# Nanobody substitutions against a Nitrospiraceae STAS domain

The target was a STAS domain-containing protein from Nitrospiraceae, possibly represented here by a single domain. The site was a mostly helical surface where hydrophobic side chains lay among charged ones.

Target sequence: MSAHDLYSKVAITKTKGVIVVTMQPDLDEEGFDTMCKVVLELTAKTKIKAVVLDFSAVDVLNLLEFQSVKAFLASVRLLGAKTAIVSLKAGSVVYLTEVQAETEGINYFFDLDEALQRFGDREAC

Starting nanobody: QVQLVESGGGLVQAGGSLRLSCAASGYNLSTYNVGWFRQAPGKEREGVAAMILFLGITLYADSVKGRFTISRDKGKNTVYLQMDSLKPEDTATYYCAAVNTGPGEPNIFHWGQGTQVTVSS

Modelled complex:
């Protein structure tokens, strides 16, 4: 899947040094990998404060999908940006709480507004 | 457990080259994503280069692209940063970092102590 094709299926926005990715439930493994490459390239190319994954459109998040998301966000942190997940459904929140030891370095917020207020015009530390 | 030790820093004139090494002990880095960061006095630490295993890609900050090359020695558990065409703006403490992102891994970051690179004009 090319970067052009990805933008037709996934919303990626950049505002004031924050990249927001609106996750889609129909994104297959190839599409996810392409999204990862695009976001990582953007993060490396410019000085990005944070990458935020918005799960508001995703009802189902299984263990394998979560592990892929974690690996992606760890790669973002390897480029020097902070990472966050927002808008997880209640069942996913309970699940992540049960596996708490595996969430180091990821910030969680109730919604995108909270994440943007945290990372927006503020200096990264 | 995992320890990373950088070496190869020093004083060099603009236009020169240095090769930084990051040796790991305690674990095999073959399954780790690895990267280099730098921090100049009074500035935030910034990512310089990274190797992302699960995607098979290597990434560079625009400020160093074409001049710096990250690589690894499979046999020596060592990551390198070849720095060519050095500029005074590259003066910083350079740190290597590693994180294992394999299935079931906790994704804990490991950092080296840093090595100083000073580029004089």
């Amino acid at each position: 899947m090319s970067a052009h094709d990805l933008y037709s299926k996934v919303a990626i926005t950049k505002t004031k040094g924050v990249i927001v990715v609106t996750m889609q439930p129909d994104l297959d493994e190839e599409g996810f990998d392409t999204m990862c490459k695009v976001v990582l390239e953007l993060t490396a190319k410019t000085k990005i404060k944070a990458v935020v994954l918005d799960f508001s459109a995703v009802d189902v998040l299984n263990l394998l999908e979560f592990q892929s998301v974690k690996a992606f966000l760890a790669s973002v942190r390897l480029l020097g940006a902070k990472t966050a997940i927002v808008s997880l459904k209640a069942g996913s929140v309970v699940y992540l709480t049960e596996v708490q030891a595996e969430t180091e370095g990821i910030n969680y917020f109730f919604d995108l507004d909270e994440a943007l207020q945290r990372f927006g015009d503020r200096e990264a530390c | 457990q995992v320890q990373l030790v950088e070496s190869g820093g020093g004083l060099v004139q603009a236009g020169g080259s240095l090769r930084l090494s990051c040796a790991a002990s305690g674990y095999n880095l073959s399954t780790y994503n690895v990267g280099w960061f730098r921090q100049a006095p009074g500035k935030e630490r910034e990512g310089v280069a990274a190797m992302i295993l699960f995607l098979g890609i290597t990434l560079y900050a625009d400020s160093v692209k074409g001049r710096f090359t990250i690589s690894r020695d499979k046999g020596k558990n060592t990551v390198y940063l070849q720095m060519d065409s050095l500029k005074p703006e590259d003066t910083a403490t350079y740190y290597c970092a590693a994180v294992n992102t394999g299935p079931g891994e906790p994704n804990i970051f490991h950092w080296g102590q840093g090595t100083q690179v000073t580029v004089s004009s």

Numbering is sequential along each chain, without an antibody scheme. All structures and effects on binding were computed, and none was measured.

At the start, the binder's CDR2 lay against the target's Asp33 to Glu41 and Ala71 to Leu79, while CDR3 met Ala71, Ala74, Arg77 and Leu78. Each round modified the binder and was compared with the best design so far.

## Round 1: Trp54 and Lys55

Tryptophan in place of Phe54, with lysine in place of Leu55, was computed to be favorable. Phe54 had rested on the target's Ala71 and Phe72, whereas the larger ring lay against Asp33, Cys36, Lys37 and Leu40. Lys55 gave up leucine's contact with Cys36 but formed a salt bridge with Asp33. Elsewhere, the binder's Ile52 reached the target's Leu40, and Glu105 gained a backbone hydrogen bond to the target's Lys70. Either substitution could have helped, and both were carried forward.

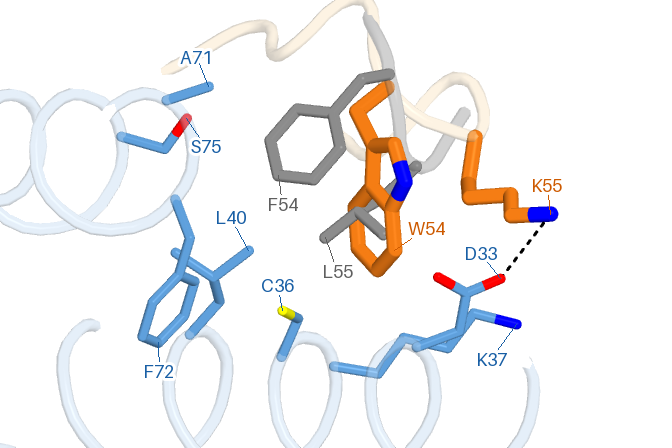
Tryptophan in place of Phe54 and lysine in place of Leu55 near target Asp33, Lys37 and Phe72, with old side chains gray, new ones orange and target residues blue. Dashes in these pictures mark polar contacts in a single prediction; the text follows the consensus of the predictions, so the two can differ.

## Round 2: Leu55 and Ala105

Leucine in place of Lys55, with alanine in place of Glu105, was computed to be unfavorable. Leucine traded the salt bridge for packing on the target's Asp33, Cys36 and Lys37, and Ala105 lost the hydrogen bond to Lys70. The binder's Trp54 shifted toward the target's Ala71 and Phe72 and hydrogen-bonded to Ser75, apparently without compensating.

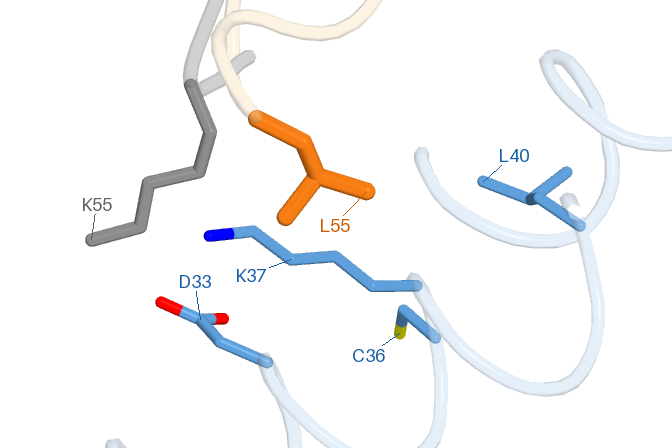
Leucine in place of Lys55, beside target Asp33, Cys36 and Lys37.

## Round 3: Arg59, Leu97 and Ile107

Arginine in place of Leu59, leucine in place of Ala97 and isoleucine in place of Asn107 were computed to be strongly unfavorable. No reliable complex emerged. Leu59 had covered the target's Leu40, Glu41, Ala44 and Leu79, a largely nonpolar patch that may suit arginine poorly. Ala97 had grazed Leu78, and Asn107 had met Lys70 and Ala74.

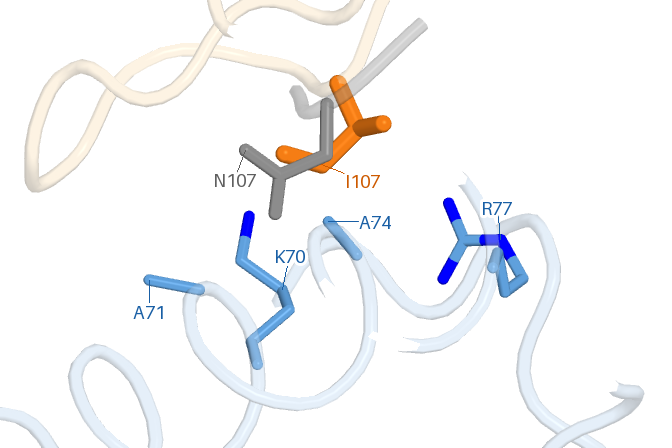
Isoleucine in place of Asn107, overlaid on the earlier pose near target Lys70 and Ala74.

## Round 4: Leu55 and Thr106

Leucine in place of Lys55, with threonine in place of Pro106, was computed to be roughly neutral and was not kept. The salt bridge disappeared and Trp54 shifted as in round 2, while Thr106 loosened proline's contact with the target's Glu102. The salt bridge therefore seemed dispensable.

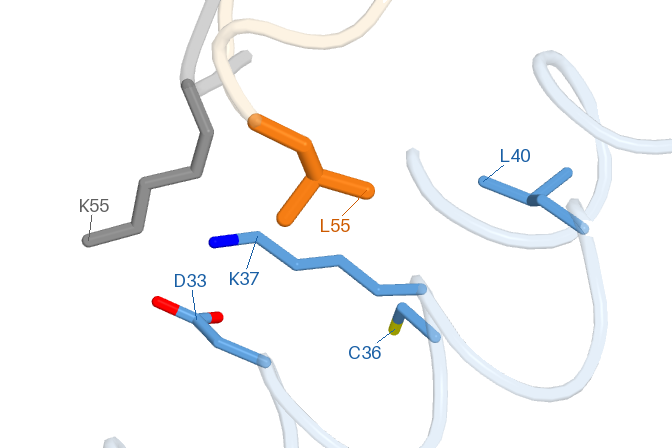
Leucine in place of Lys55, with target Asp33, Cys36, Lys37 and Leu40.

## Round 5: Val57, Val59 and Met109

A large unfavorable effect was computed for valine in place of both Ile57 and Leu59, with methionine in place of Phe109. The binder's placement became uncertain. Shorter side chains may have left the target's Leu40 and Leu79 poorly covered, and methionine lacked the ring that had rested on Arg77 and Leu78.

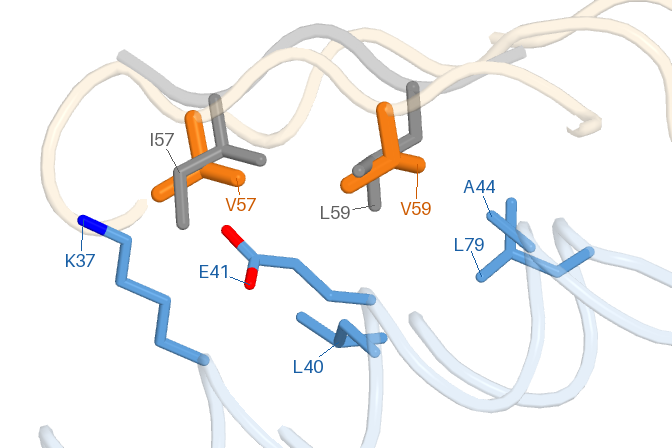
Valine in place of Ile57 and Leu59, near target Lys37, Leu40 and Leu79.

## Round 6: Phe35 and Thr54

Phenylalanine in place of Gly35, with threonine in place of Trp54, was computed to be very unfavorable, leaving no dependable pose. Threonine offered little of tryptophan's surface against the target's Cys36 and Leu40. Gly35 had sat near the target's Leu78, where a ring might not fit.

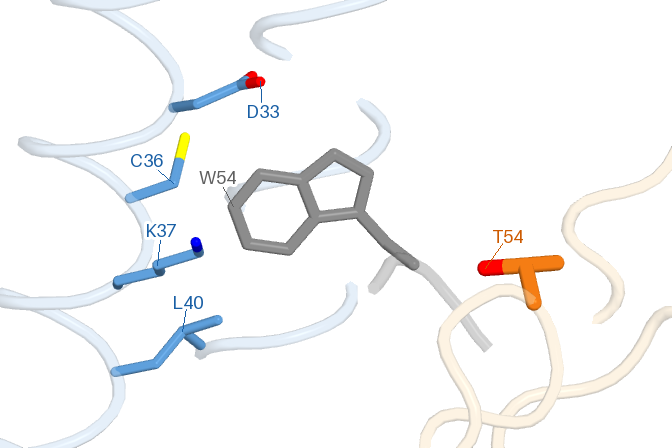
Threonine in place of Trp54, overlaid on the earlier pose near target Cys36 and Leu40.

## Round 7: Leu35 and Arg54

Leucine in place of Gly35 and arginine in place of Trp54 were together computed to be strongly unfavorable. The complex could not be modelled convincingly. Crowding near the target's Leu78, loss of the ring, or positive charge beside the target's Lys37 could each have contributed.

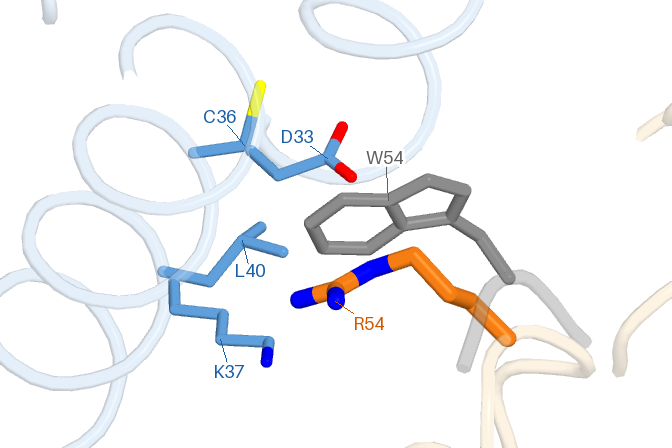
Arginine in place of Trp54, overlaid on the earlier pose near target Asp33 and Lys37.

## Round 8: Tyr104 and Ala106

Tyrosine in place of Gly104, with alanine in place of Pro106, was computed to be markedly unfavorable. Tyrosine packed on the target's Gln67, which glycine had only brushed, but alanine loosened the contact with Glu102. The binder's Ile52 and Trp54 also left the target's Leu40. Removing glycine and proline may have reshaped CDR3 and shifted the whole binder.

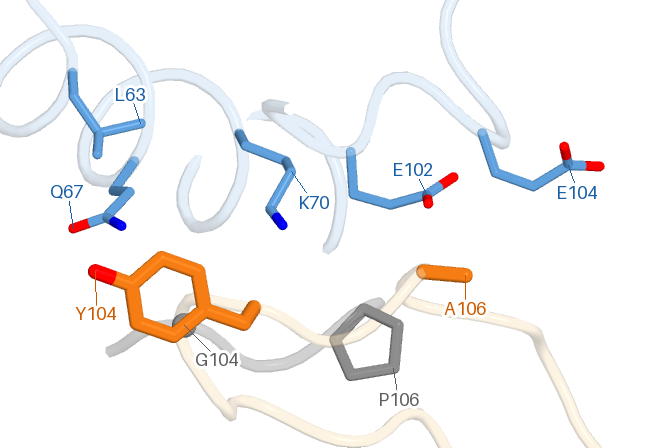
Tyrosine in place of Gly104 and alanine in place of Pro106, near target Gln67 and Glu102.

## Round 9: Lys50 and Asp107

Lysine in place of Ala50, with aspartate in place of Asn107, was computed to be highly unfavorable. No trustworthy pose remained. Ala50 had sat against the target's Leu78, probably a poor place to bury a long, charged side chain. Any attraction between Asp107 and the target's Lys70 did not rescue the pair.

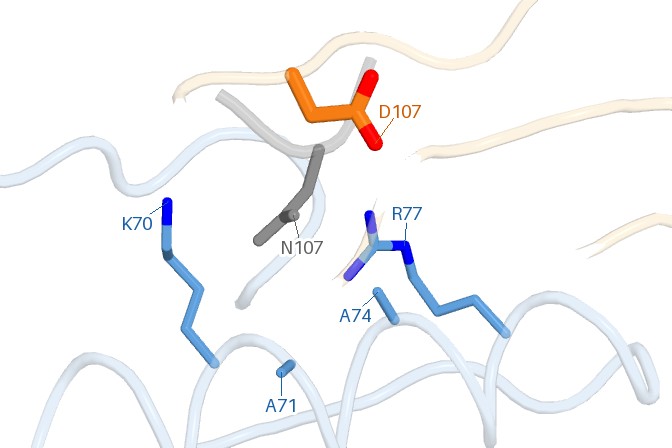
Aspartate in place of Asn107, overlaid on the earlier pose near target Lys70 and Ala74.

## Round 10: Asn34, Lys35 and Val107

Asparagine in place of Val34, lysine in place of Gly35 and valine in place of Asn107 were computed to be strongly unfavorable. The binding arrangement was unresolved. The CDR1 substitutions added polarity near the target's Leu78, while valine removed an amide beside Lys70. Every replacement of Gly35 had added bulk and fared badly, though never alone.

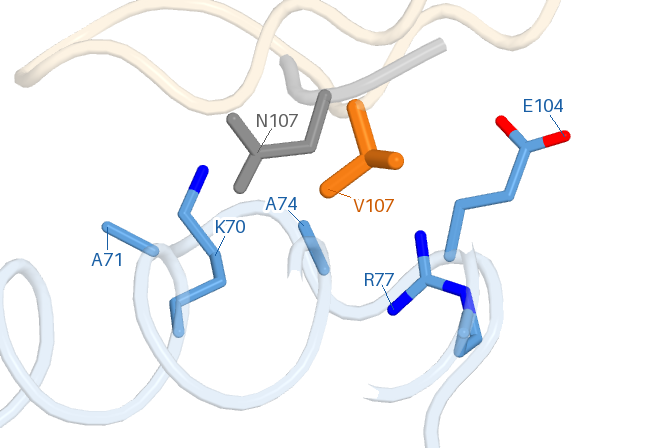
Valine in place of Asn107, overlaid on the earlier pose near target Lys70 and Ala74.

## Round 11: Val52, Arg59 and Gly106

For valine in place of Ile52, arginine in place of Leu59 and glycine in place of Pro106, the computed effect was very unfavorable. The binder found no credible placement. Ile52 and Leu59 had both covered the target's Leu40, so shortening one and charging the other plausibly weakened that packing. Glycine may also have loosened CDR3.

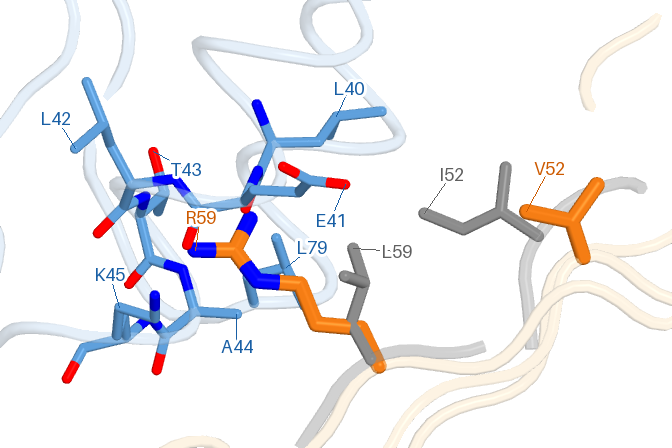
Valine in place of Ile52 and arginine in place of Leu59, overlaid on the earlier pose near target Leu40 and Leu79.

## Round 12: Phe54 and Glu108

Phenylalanine in place of Trp54, with glutamate in place of Ile108, was computed to be unfavorable. The smaller ring lost the target's Leu40, and the binder's Lys55 lost its salt bridge. Like isoleucine, Glu108 only skimmed the target's Glu104, but their like charges may have repelled.

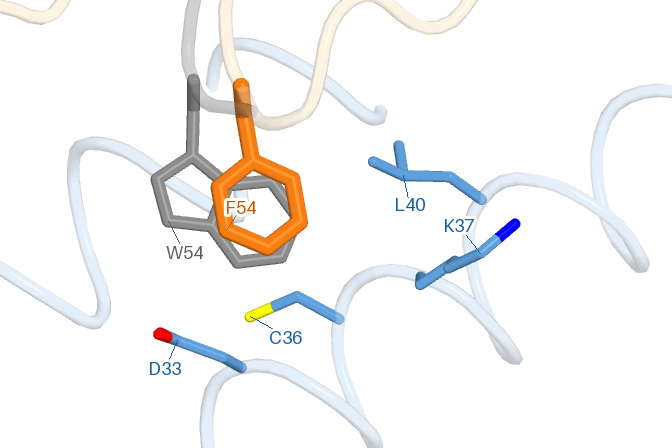
Phenylalanine in place of Trp54, beside target Cys36, Lys37 and Leu40.

## Round 13: Thr33 and Leu34

Threonine in place of Asn33, with leucine in place of Val34, was computed to be severely unfavorable, with no reliable pose. The original residues had only light contact with the target around Ser75 and Leu78, so contacts did not explain the result.

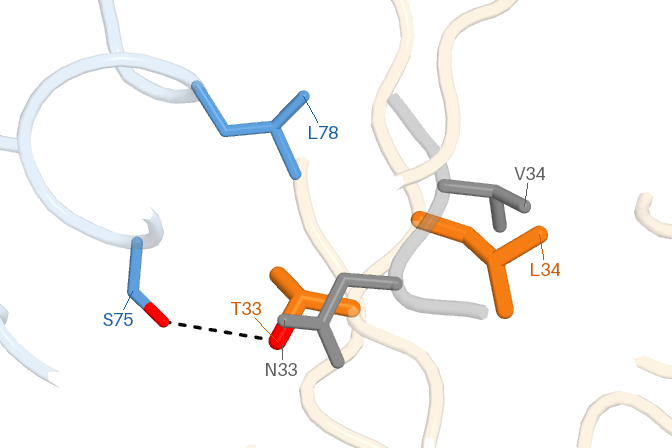
Threonine in place of Asn33 and leucine in place of Val34, near target Ser75 and Leu78.

## Round 14: Asn52 and Ile109

Asparagine in place of Ile52 and isoleucine in place of Phe109 were computed to be strongly unfavorable. The docking became uncertain. The pair put a polar group by the target's Leu40 and removed the flat ring from Arg77 and Leu78, and either could have mattered.

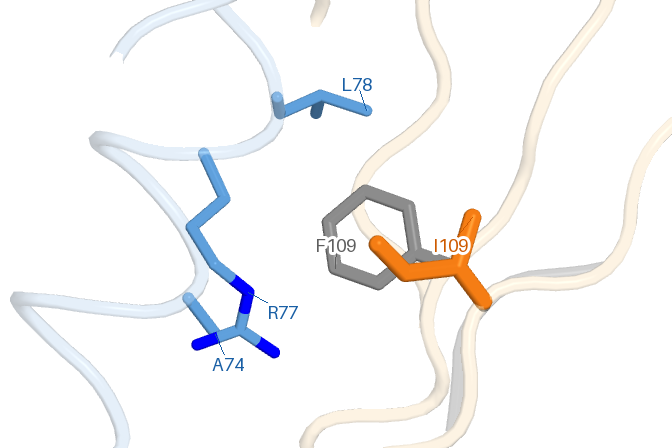
Isoleucine in place of Phe109, overlaid on the earlier pose near target Arg77 and Leu78.

## Round 15: Val101 and Leu109

Valine in place of Thr101, with leucine in place of Phe109, was computed to be highly unfavorable. Valine loosened threonine's contact with the target's Ala71, and leucine kept Leu78 but lost Arg77. The binder's Phe37 also left the target's Gly80. An aromatic ring may span this surface better than an aliphatic side chain.

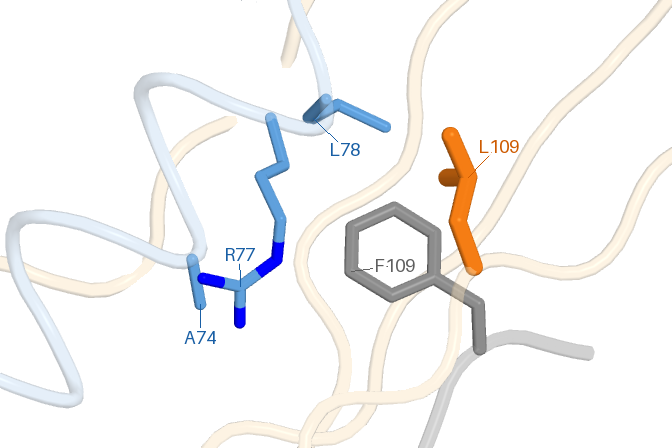
Leucine in place of Phe109, beside target Ala74, Arg77 and Leu78.

## Round 16: Gly33, Asp50 and Leu108

Glycine in place of Asn33, aspartate in place of Ala50 and leucine in place of Ile108 were computed to be very unfavorable. No convincing complex was obtained. Asn33 and Ile108 had made only marginal contacts, whereas Asp50, like Lys50 earlier, presumably brought charge against the target's Leu78.

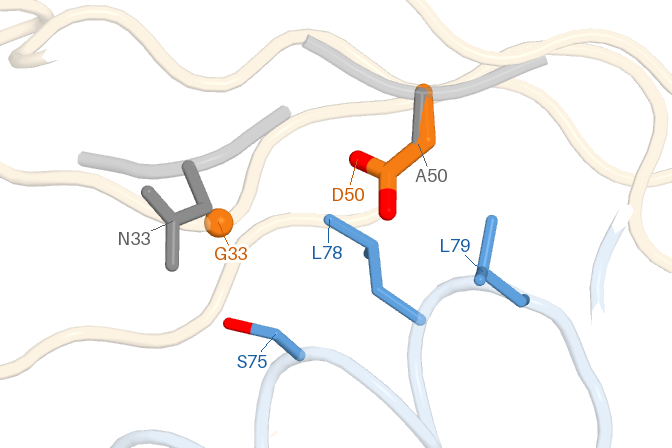
Aspartate in place of Ala50 and glycine in place of Asn33, overlaid on the earlier pose near target Ser75 and Leu78.

## Round 17: Leu55, Ala105 and Lys108

Leucine in place of Lys55, alanine in place of Glu105 and lysine in place of Ile108 were computed to be favorable, and all were kept. As in round 2, the salt bridge and the backbone hydrogen bond were lost, and Trp54 turned toward the target's Ala71, Phe72 and Ser75. Only Lys108 distinguished the two variants, so it accounted for the reversal. It made just fleeting contact with the target's Glu104, suggesting longer-range attraction rather than a firm salt bridge.

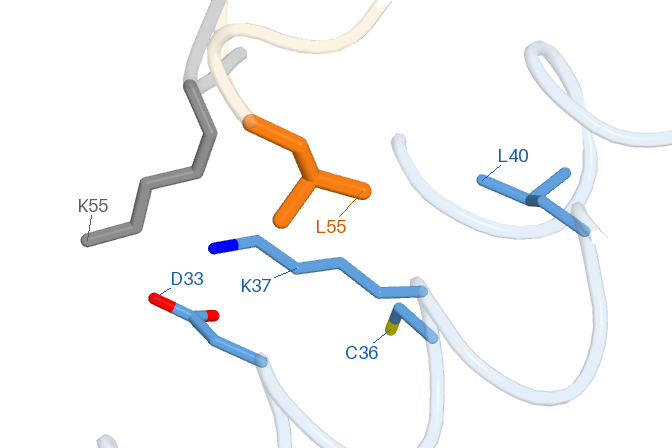
Leucine in place of Lys55, near target Asp33, Cys36 and Lys37.

## What this target wants from a binder

The best design came from round 17. It differed from the start by Trp54, Ala105 and Lys108, had a confidently modelled interface, and was computed to be far more favorable.

Final nanobody: QVQLVESGGGLVQAGGSLRLSCAASGYNLSTYNVGWFRQAPGKEREGVAAMILWLGITLYADSVKGRFTISRDKGKNTVYLQMDSLKPEDTATYYCAAVNTGPGAPNKFHWGQGTQVTVSS

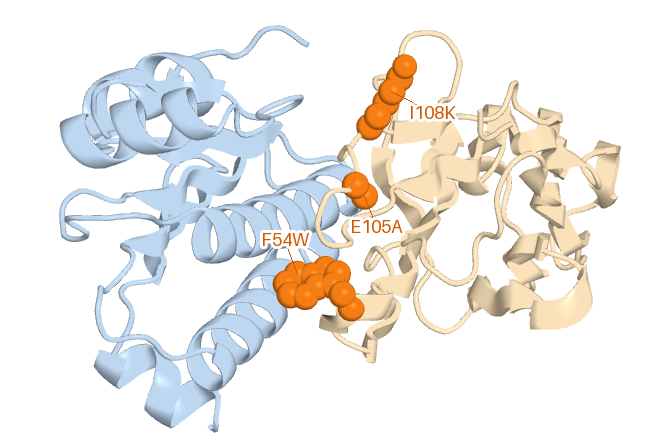
The final complex, with the target pale blue, the binder pale orange and side chains differing from the start as orange spheres.

The predictions favored hydrophobic coverage of the target's Leu78 by the binder's Phe37, a small Ala50 and an aromatic Phe109 that also reached Arg77. In CDR2, they favored Ile52 by the target's Ser75, Leu59 across Leu40 and Leu79, and a large Trp54 that met Cys36, Ala71 and Phe72 while hydrogen-bonding to Ser75. Position 55 accommodated leucine or lysine. At the edge, lysine was favored at binder position 108, near the target's Glu104.

The predictions argued against bulk at binder position 35, charge at 50 or 59, shorter side chains at 52, and losing the rings at 54 or 109. These cautions came from combined substitutions, so each remained an inference.